Student: The target is small ribosomal subunit protein uS19.

Target sequence: MPRSLKKGPFIDLHLLKKVEKAVESGDKKPLRTWSRRSTIFPTMIGLTIAVHNGRQHVPVFVSDEMVGHKLGEFAPTRTYSGHAADKKAKKNKVGGRDGNYR

Starting minibinder: SAETERLFRRAERLVASLERQARLAKKLLVKQVLEMQAANLKENIEEIRRMPERDRAAALREQYANYKRNYDAFMAEVARSAQ

In silico complex, binder last:
Amino acid sequence: MPRSLKKGPFIDLHLLKKVEKAVESGDKKPLRTWSRRSTIFPTMIGLTIAVHNGRQHVPVFVSDEMVGHKLGEFAPTRTYSGHAADKKAKKNKVGGRDGNYR
Amino acid sequence: SAETERLFRRAERLVASLERQARLAKKLLVKQVLEMQAANLKENIEEIRRMPERDRAAALREQYANYKRNYDAFMAEVARSAQ
């Protein structure tokens, strides 16, 4: 079985500062963040981190087994349909004419 | 090969840098980030030693580039926040 190489852990600096303040003060109030790509570190265990999923901040209570995972894994995007609509508001000359005569 | 040995030494020096900065870190979370990066890179180096010889140099270059980039960016952000 092939072994895979580990990616380095990452943390957004804004989240790092919030976690450090909470740990220093002992304050367990939920911490809001957009940093879905940040790794969960042992220092975060016991905190609630409200992670944005594109629509709202989803509260995530951090437990031991979450360490090493990314925050975004626990704040899934549920109903996402925006990409095609954003780019293609209307059918127009994009595909029909030029594609036929290549 | 001599180039592959130089690449191992370079990656090992980055591990040492990560470990040194972790020891100097004032904040616990900063220390944990650096410790986990060091541990992961150290494990990756050992896994690369088990690879076929022909694959080692490319793997070492990729791992060094990824970890060095993350380390430099992280330390720069830590330094800015310390002002």

All structures and effects on binding here are computed predictions, not laboratory measurements.

What happens in the first trial, with the binder swaps V33→W/E43→K?

Tutor: Predicted affinity decreases, so the starting design remains the parent sequence, the one each trial builds on. In the binder's second helix, V33 rests against target F41 and E43 forms a salt bridge with target K6. The variant cannot be placed reliably, so its contacts are unknown. Tryptophan may be too bulky, and lysine may repel K6.

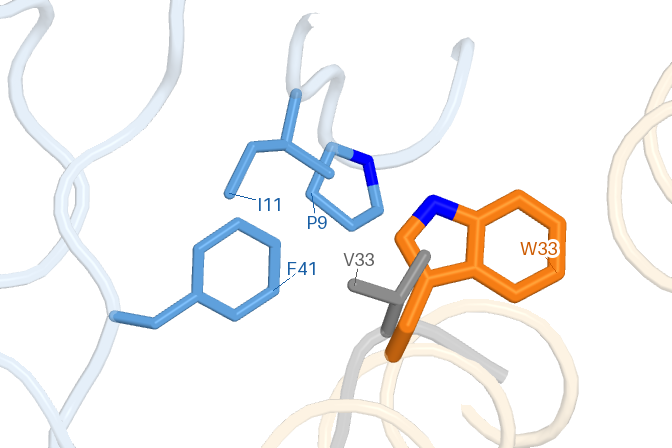
V33→W is shown near target P9, I11 and F41, with the old side chain gray, the new one orange and target residues blue. Only one of the repeated predictions is pictured each time, with dashes for its possible hydrogen bonds; the discussion ignores those that don't recur across predictions.

Student: What about K27→Q/E47→D?

Tutor: The pair decreases predicted affinity and is dropped. Binder K27, in a loop, pairs with target E20, while E47 in the second helix touches target L5. The new arrangement is uncertain, but glutamine cannot make that salt bridge, and the shorter aspartate might not reach L5.

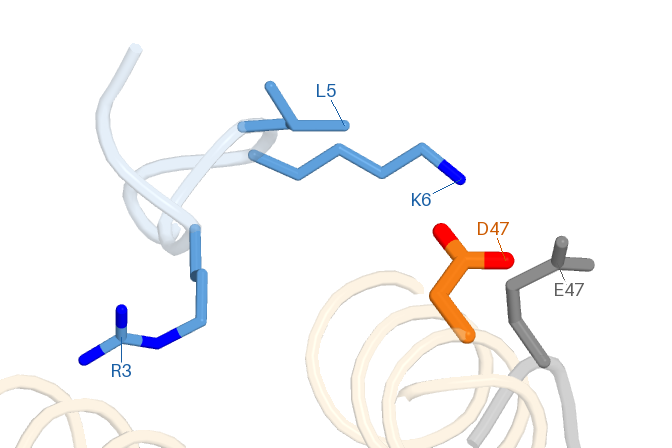
E47→D is shown with target R3, L5 and K6.

Student: How does Q37→M/N44→D fare?

Tutor: Predicted affinity decreases sharply. In the parent sequence, these second-helix amides hydrogen-bond to the target backbone, Q37 at P9 and N44 at K6. No dependable complex emerges for the variant. Neither new side chain can donate a hydrogen bond, which could explain the loss.

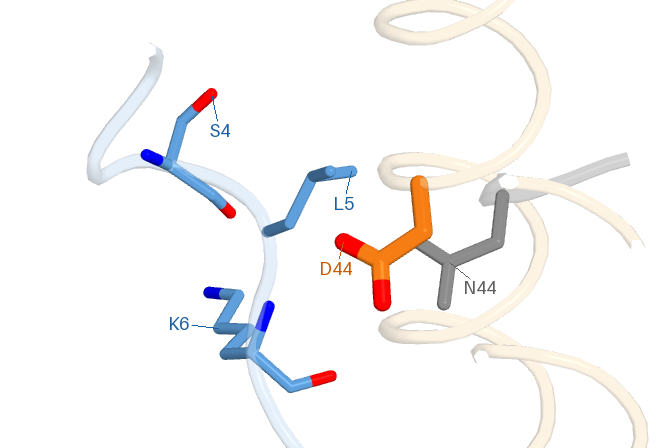
N44→D appears beside target S4, L5 and K6.

Student: And L29→W/Q32→N?

Tutor: There is a large decrease in predicted affinity. Early in the second helix, binder L29 nestles among target I11, L16, V19, E20 and F41. Binder Q32 lies against target P42 and T43, hydrogen-bonding to both the backbone and side chain of T43. The variant's position is unresolved, though tryptophan could crowd the first site and asparagine fall short of the second.

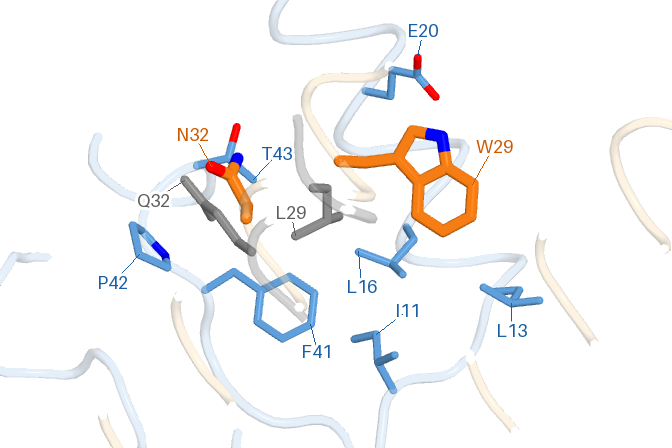
L29→W/Q32→N is drawn with target residues including I11, L16, F41, P42 and T43.

Student: What does L29→N/N44→T do?

Tutor: It greatly decreases predicted affinity, leaving no trustworthy picture of the contacts. Asparagine brings a polar group to the largely hydrophobic patch that leucine covers. Threonine may also miss the bond from binder N44 to the backbone of target K6. Either swap could be responsible.

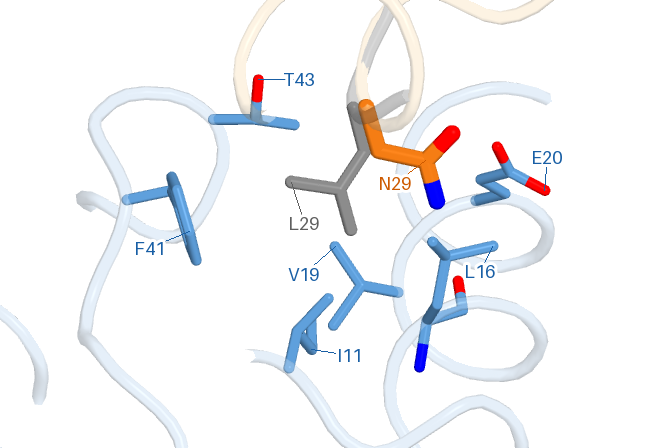
L29→N, with the variant overlaid on the parent's pose, is shown among target I11, L16, V19 and F41.

Student: What about Q32→F alone?

Tutor: Predicted affinity decreases steeply, so the parent sequence is still the starting design. Although the new contacts are unclear, a phenyl ring cannot reproduce glutamine's hydrogen bonds to target T43. This single swap suggests that those bonds matter.

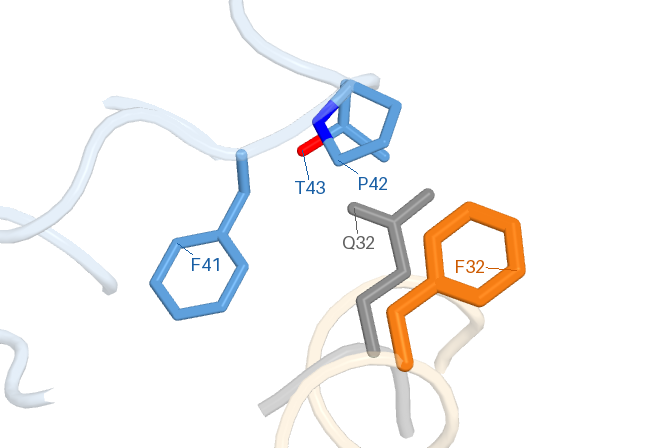
Q32→F is shown beside target F41, P42 and T43.

Student: How does N66→R/S81→Q turn out?

Tutor: Predicted affinity increases, and both third-helix swaps enter the parent sequence. Binder N66 has no consistent target contact, whereas R66 lies against target K7. Both are positive, so any benefit presumably comes from contact between their long side chains. Binder S81 grazes target L13 and K17, and Q81 grazes L16, K17 and E20. Meanwhile, binder Q37 loses its bond to target P9. Neither swap can be credited alone.

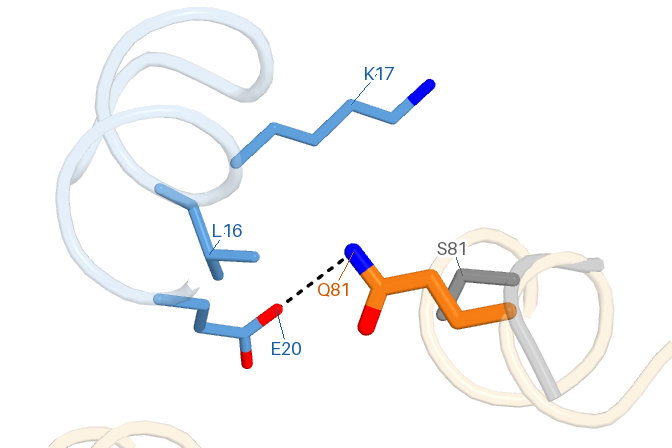
S81→Q, with the old binder overlaid on the new pose, appears near target L16, K17 and E20.

Student: What follows from L28→A/Y67→F?

Tutor: A large decrease in predicted affinity, so neither is kept. Binder position 28 only brushes target T43 before and after. In the third helix, F67 still lies against target K7 and G8, but lacks the hydroxyl through which Y67 bonds to the backbone of K6 and G8. That loss is the likelier cause, despite added contact between binder E43 and target K6.

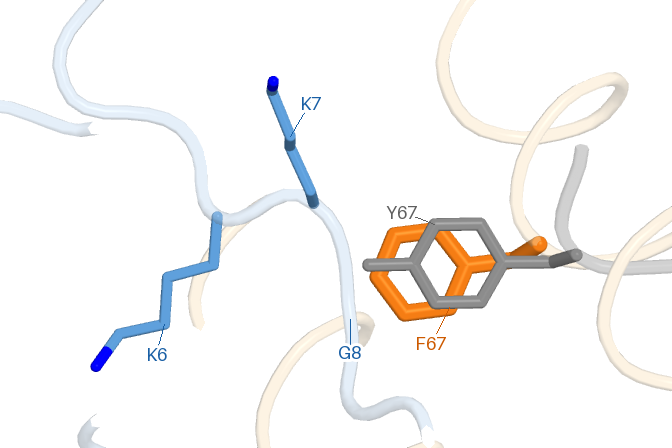
Y67→F is drawn with target K6, K7 and G8.

Student: And the trial with M51→Q/Q63→V?

Tutor: Predicted affinity is about unchanged, and the parent sequence stays. Binder M51, in a loop, and Q63, in the third helix, both touch target L5. Q51 has no lasting contact and V63 only skims L5, so these contacts seem dispensable. Elsewhere, binder Y67 gains contact with target K6, and the charge of binder R66 approaches that of target K7.

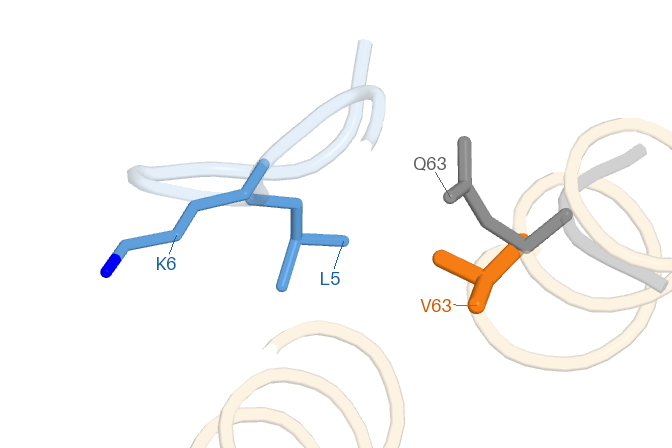
Q63→V appears with target L5 and K6.

Student: What happens with Q32→L?

Tutor: Predicted affinity decreases markedly, and no reliable binding arrangement is found. Leucine is close to glutamine in size but cannot hydrogen-bond to target T43 through its side chain, which suggests that filling the space is not enough.

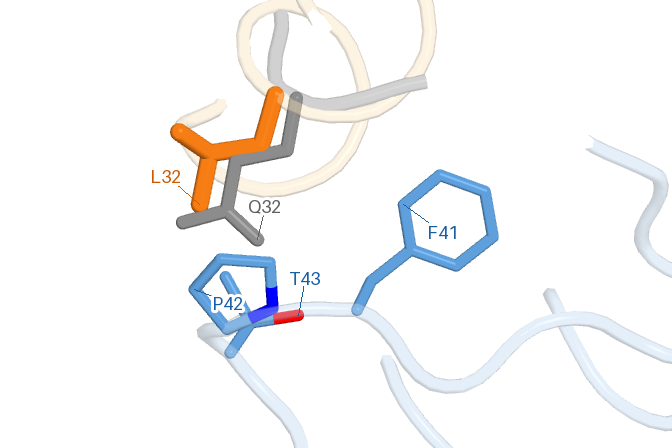
Q32→L is shown near target F41, P42 and T43.

Student: And Q32→R?

Tutor: This also brings a large decrease in predicted affinity, with the binder's placement uncertain. Arginine can donate hydrogen bonds, but it is longer, positive and lacks glutamine's accepting oxygen. The site at target T43 may need an acceptor at a particular reach.

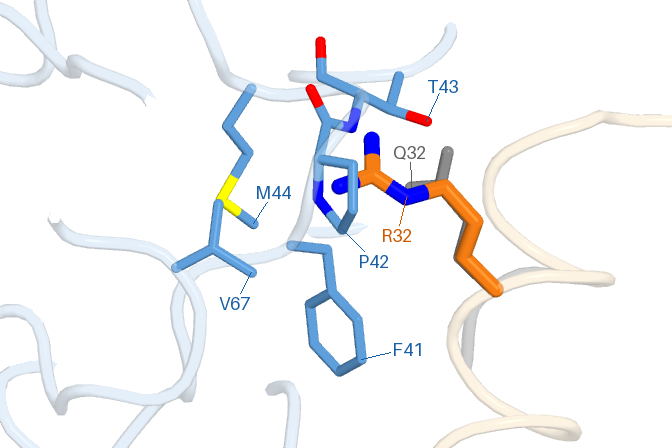
Q32→R, with the variant overlaid on the parent's pose, is drawn with target F41, P42, T43, M44 and V67.

Student: What is the effect of Q63→E?

Tutor: Predicted affinity decreases strongly. Binder position 63 touches target L5 with either residue, so the contacts do not explain it. Since valine is tolerated in the earlier pair, the trouble may be the new negative charge more than the loss of glutamine.

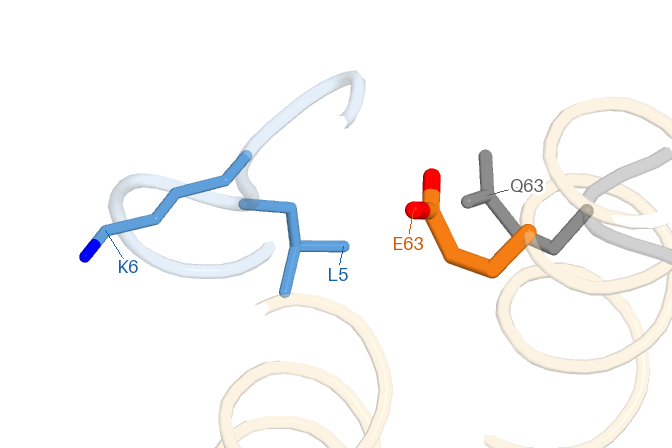
Q63→E is shown beside target L5 and K6.

Student: How about N40→G/E43→L?

Tutor: Predicted affinity decreases, and the parent sequence is again retained. In the second helix, binder N40 touches target K6 and G8, and E43 makes its salt bridge to K6. Neither replacement keeps a stable contact, and binder Y67 loses its bond to the K6 backbone. Glycine may also loosen the helix.

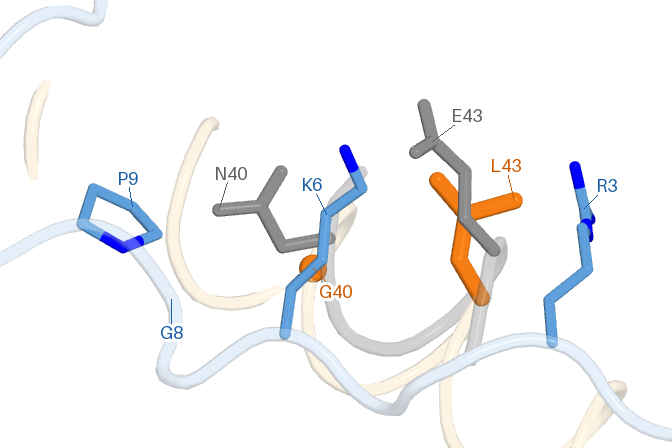
N40→G/E43→L appears with target R3, K6, G8 and P9.

Student: What does T4→I/N40→T give?

Tutor: An increase in predicted affinity, and both swaps carry forward. Binder position 4, in the first helix, has no regular target contact with either residue. T40 touches target K6 and G8 just as N40 does, while binder Q37 regains its bond to the backbone of target P9. Threonine may improve the local fit, but an indirect effect of isoleucine is also possible.

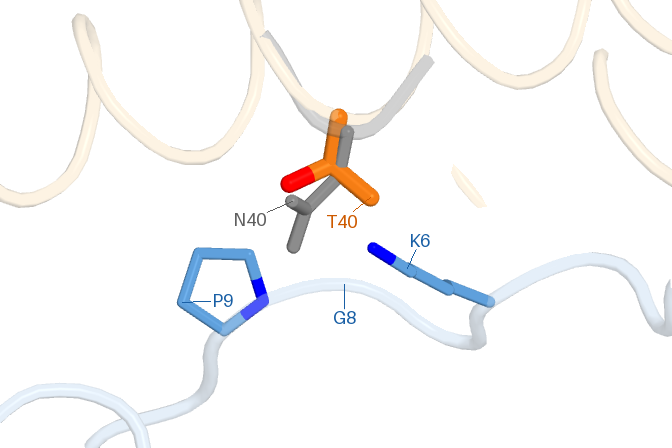
N40→T is drawn beside target K6, G8 and P9.

Student: And V33→E/Q81→K?

Tutor: Together they decrease predicted affinity substantially. Binder V33 sits against target I11 and F41, while Q81 makes only glancing contacts around target K17. The variant has no credible placement. Burying glutamate against hydrophobic residues would probably be costly, and lysine near K17 might add repulsion.

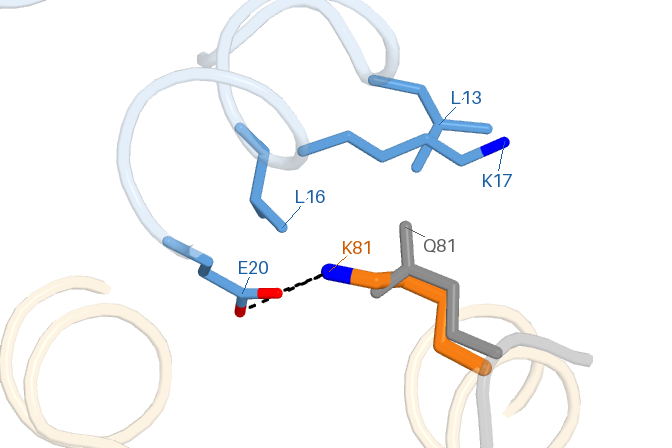
Q81→K is shown with target L13, L16, K17 and E20.

Student: How does Q32→E/R50→M compare?

Tutor: Predicted affinity holds roughly steady, and the swaps are not adopted. Binder E32 preserves glutamine's contacts with target P42 and T43, hydrogen bonds included. Position 50 has no persistent contact either way, and binder D55 picks up one with target M1. Glutamate shares glutamine's length and an accepting oxygen, supporting the idea that position 32 needs both.

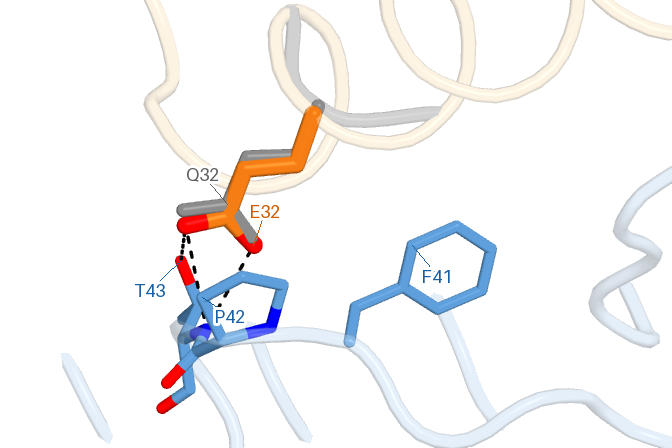
Q32→E appears near target F41, P42 and T43.

Student: What about L29→K/Y67→D?

Tutor: Predicted affinity decreases heavily, and the modelled complex is too uncertain to read. Lysine would bring charge to the hydrophobic patch under binder L29. Aspartate probably cannot span the distance that Y67 covers to bond with the target backbone from K6 to G8.

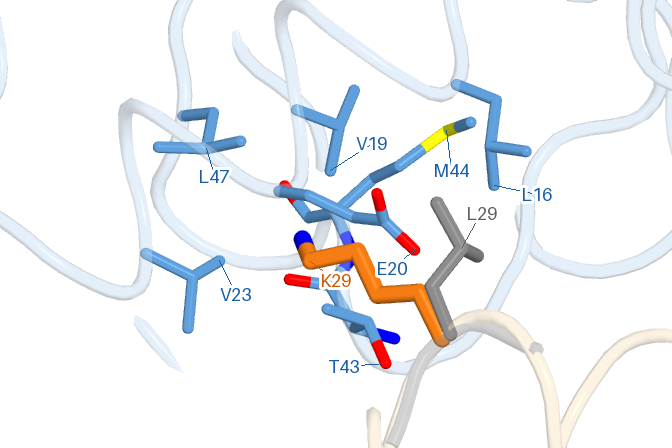
L29→K, with the variant overlaid on the parent's pose, is shown with target residues including L16, V19, E20 and T43.

Student: And L29→F/T40→R?

Tutor: Again predicted affinity decreases greatly, so the parent sequence stands. With no secure placement, the reasons are tentative. Phenylalanine is hydrophobic but may not fit leucine's space between target I11, L16 and F41. Arginine could crowd or repel target K6, which binder T40 touches.

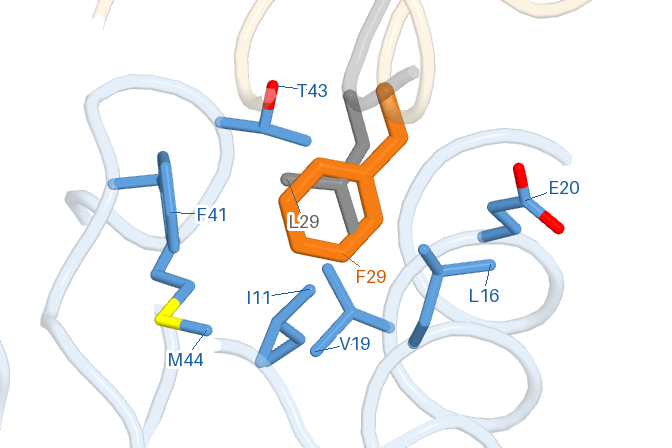
L29→F is drawn among target residues including I11, L16, V19 and F41.

Student: What happens with F74→L?

Tutor: Predicted affinity increases greatly, and the swap is kept. In the third helix, binder F74 presses against target L16, whereas L74 only lightly touches L13 and L16. Binder T40 gains contact with target P9, and Q81 forms a hydrogen bond to target E20. The smaller side chain may let the rest of the interface settle more favorably.

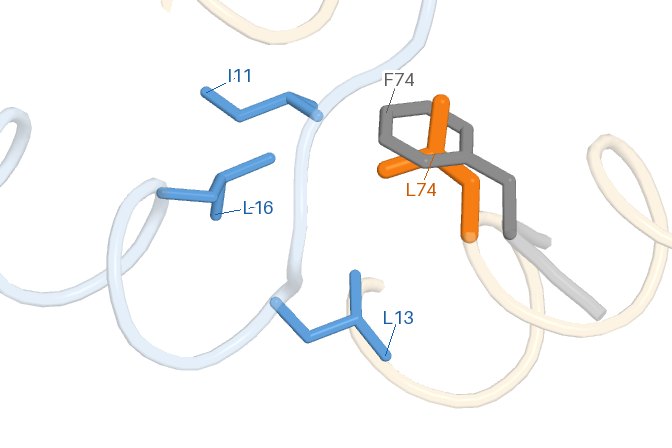
F74→L is shown beside target I11, L13 and L16.

Student: Which design comes out best overall?

Tutor: The one carrying T4→I/N40→T/N66→R/F74→L/S81→Q. It shows a large increase in predicted affinity over the start, and its interface is modelled with confidence.

Its sequence is: SAEIERLFRRAERLVASLERQARLAKKLLVKQVLEMQAATLKENIEEIRRMPERDRAAALREQYARYKRNYDALMAEVARQAQ

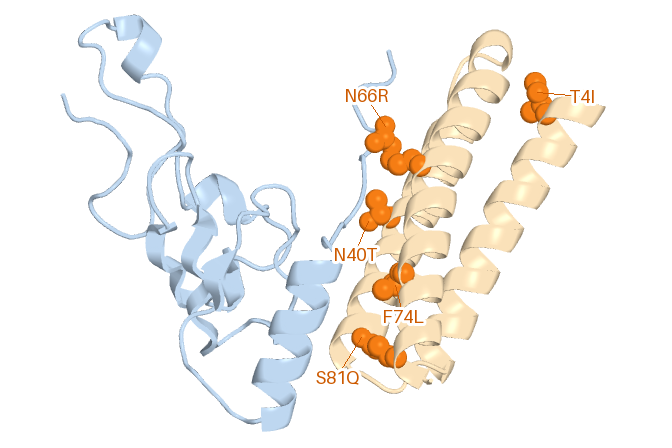
The whole final complex is shown with the target pale blue, the binder pale orange and side chains that differ from the start as orange spheres.

Student: So what does this target want from a binder?

Tutor: The predictions favor modestly sized hydrophobic side chains over the patch around target I11, L16 and F41, with leucine at binder position 29, valine at 33 and M36 alongside. At binder position 74, leucine does much better than phenylalanine.

Around that patch, they favor well-placed hydrogen bonds. Binder position 32 suits glutamine or glutamate facing target T43, while Q37, N44 and Y67 hold the backbone of the target loop from K6 to P9. Binder T40 and R66 lie along the same loop. Salt bridges link binder K27 to target E20 and E24, and binder E43 to target K6, while binder Q81 hydrogen-bonds to target E20.

Single swaps argue against phenylalanine, leucine or arginine at binder position 32, and glutamate at 63. Paired swaps argue, less conclusively, against bulky or polar residues at 29 and 33, glycine or arginine at 40, and giving up the salt bridges or the bonds to the target backbone.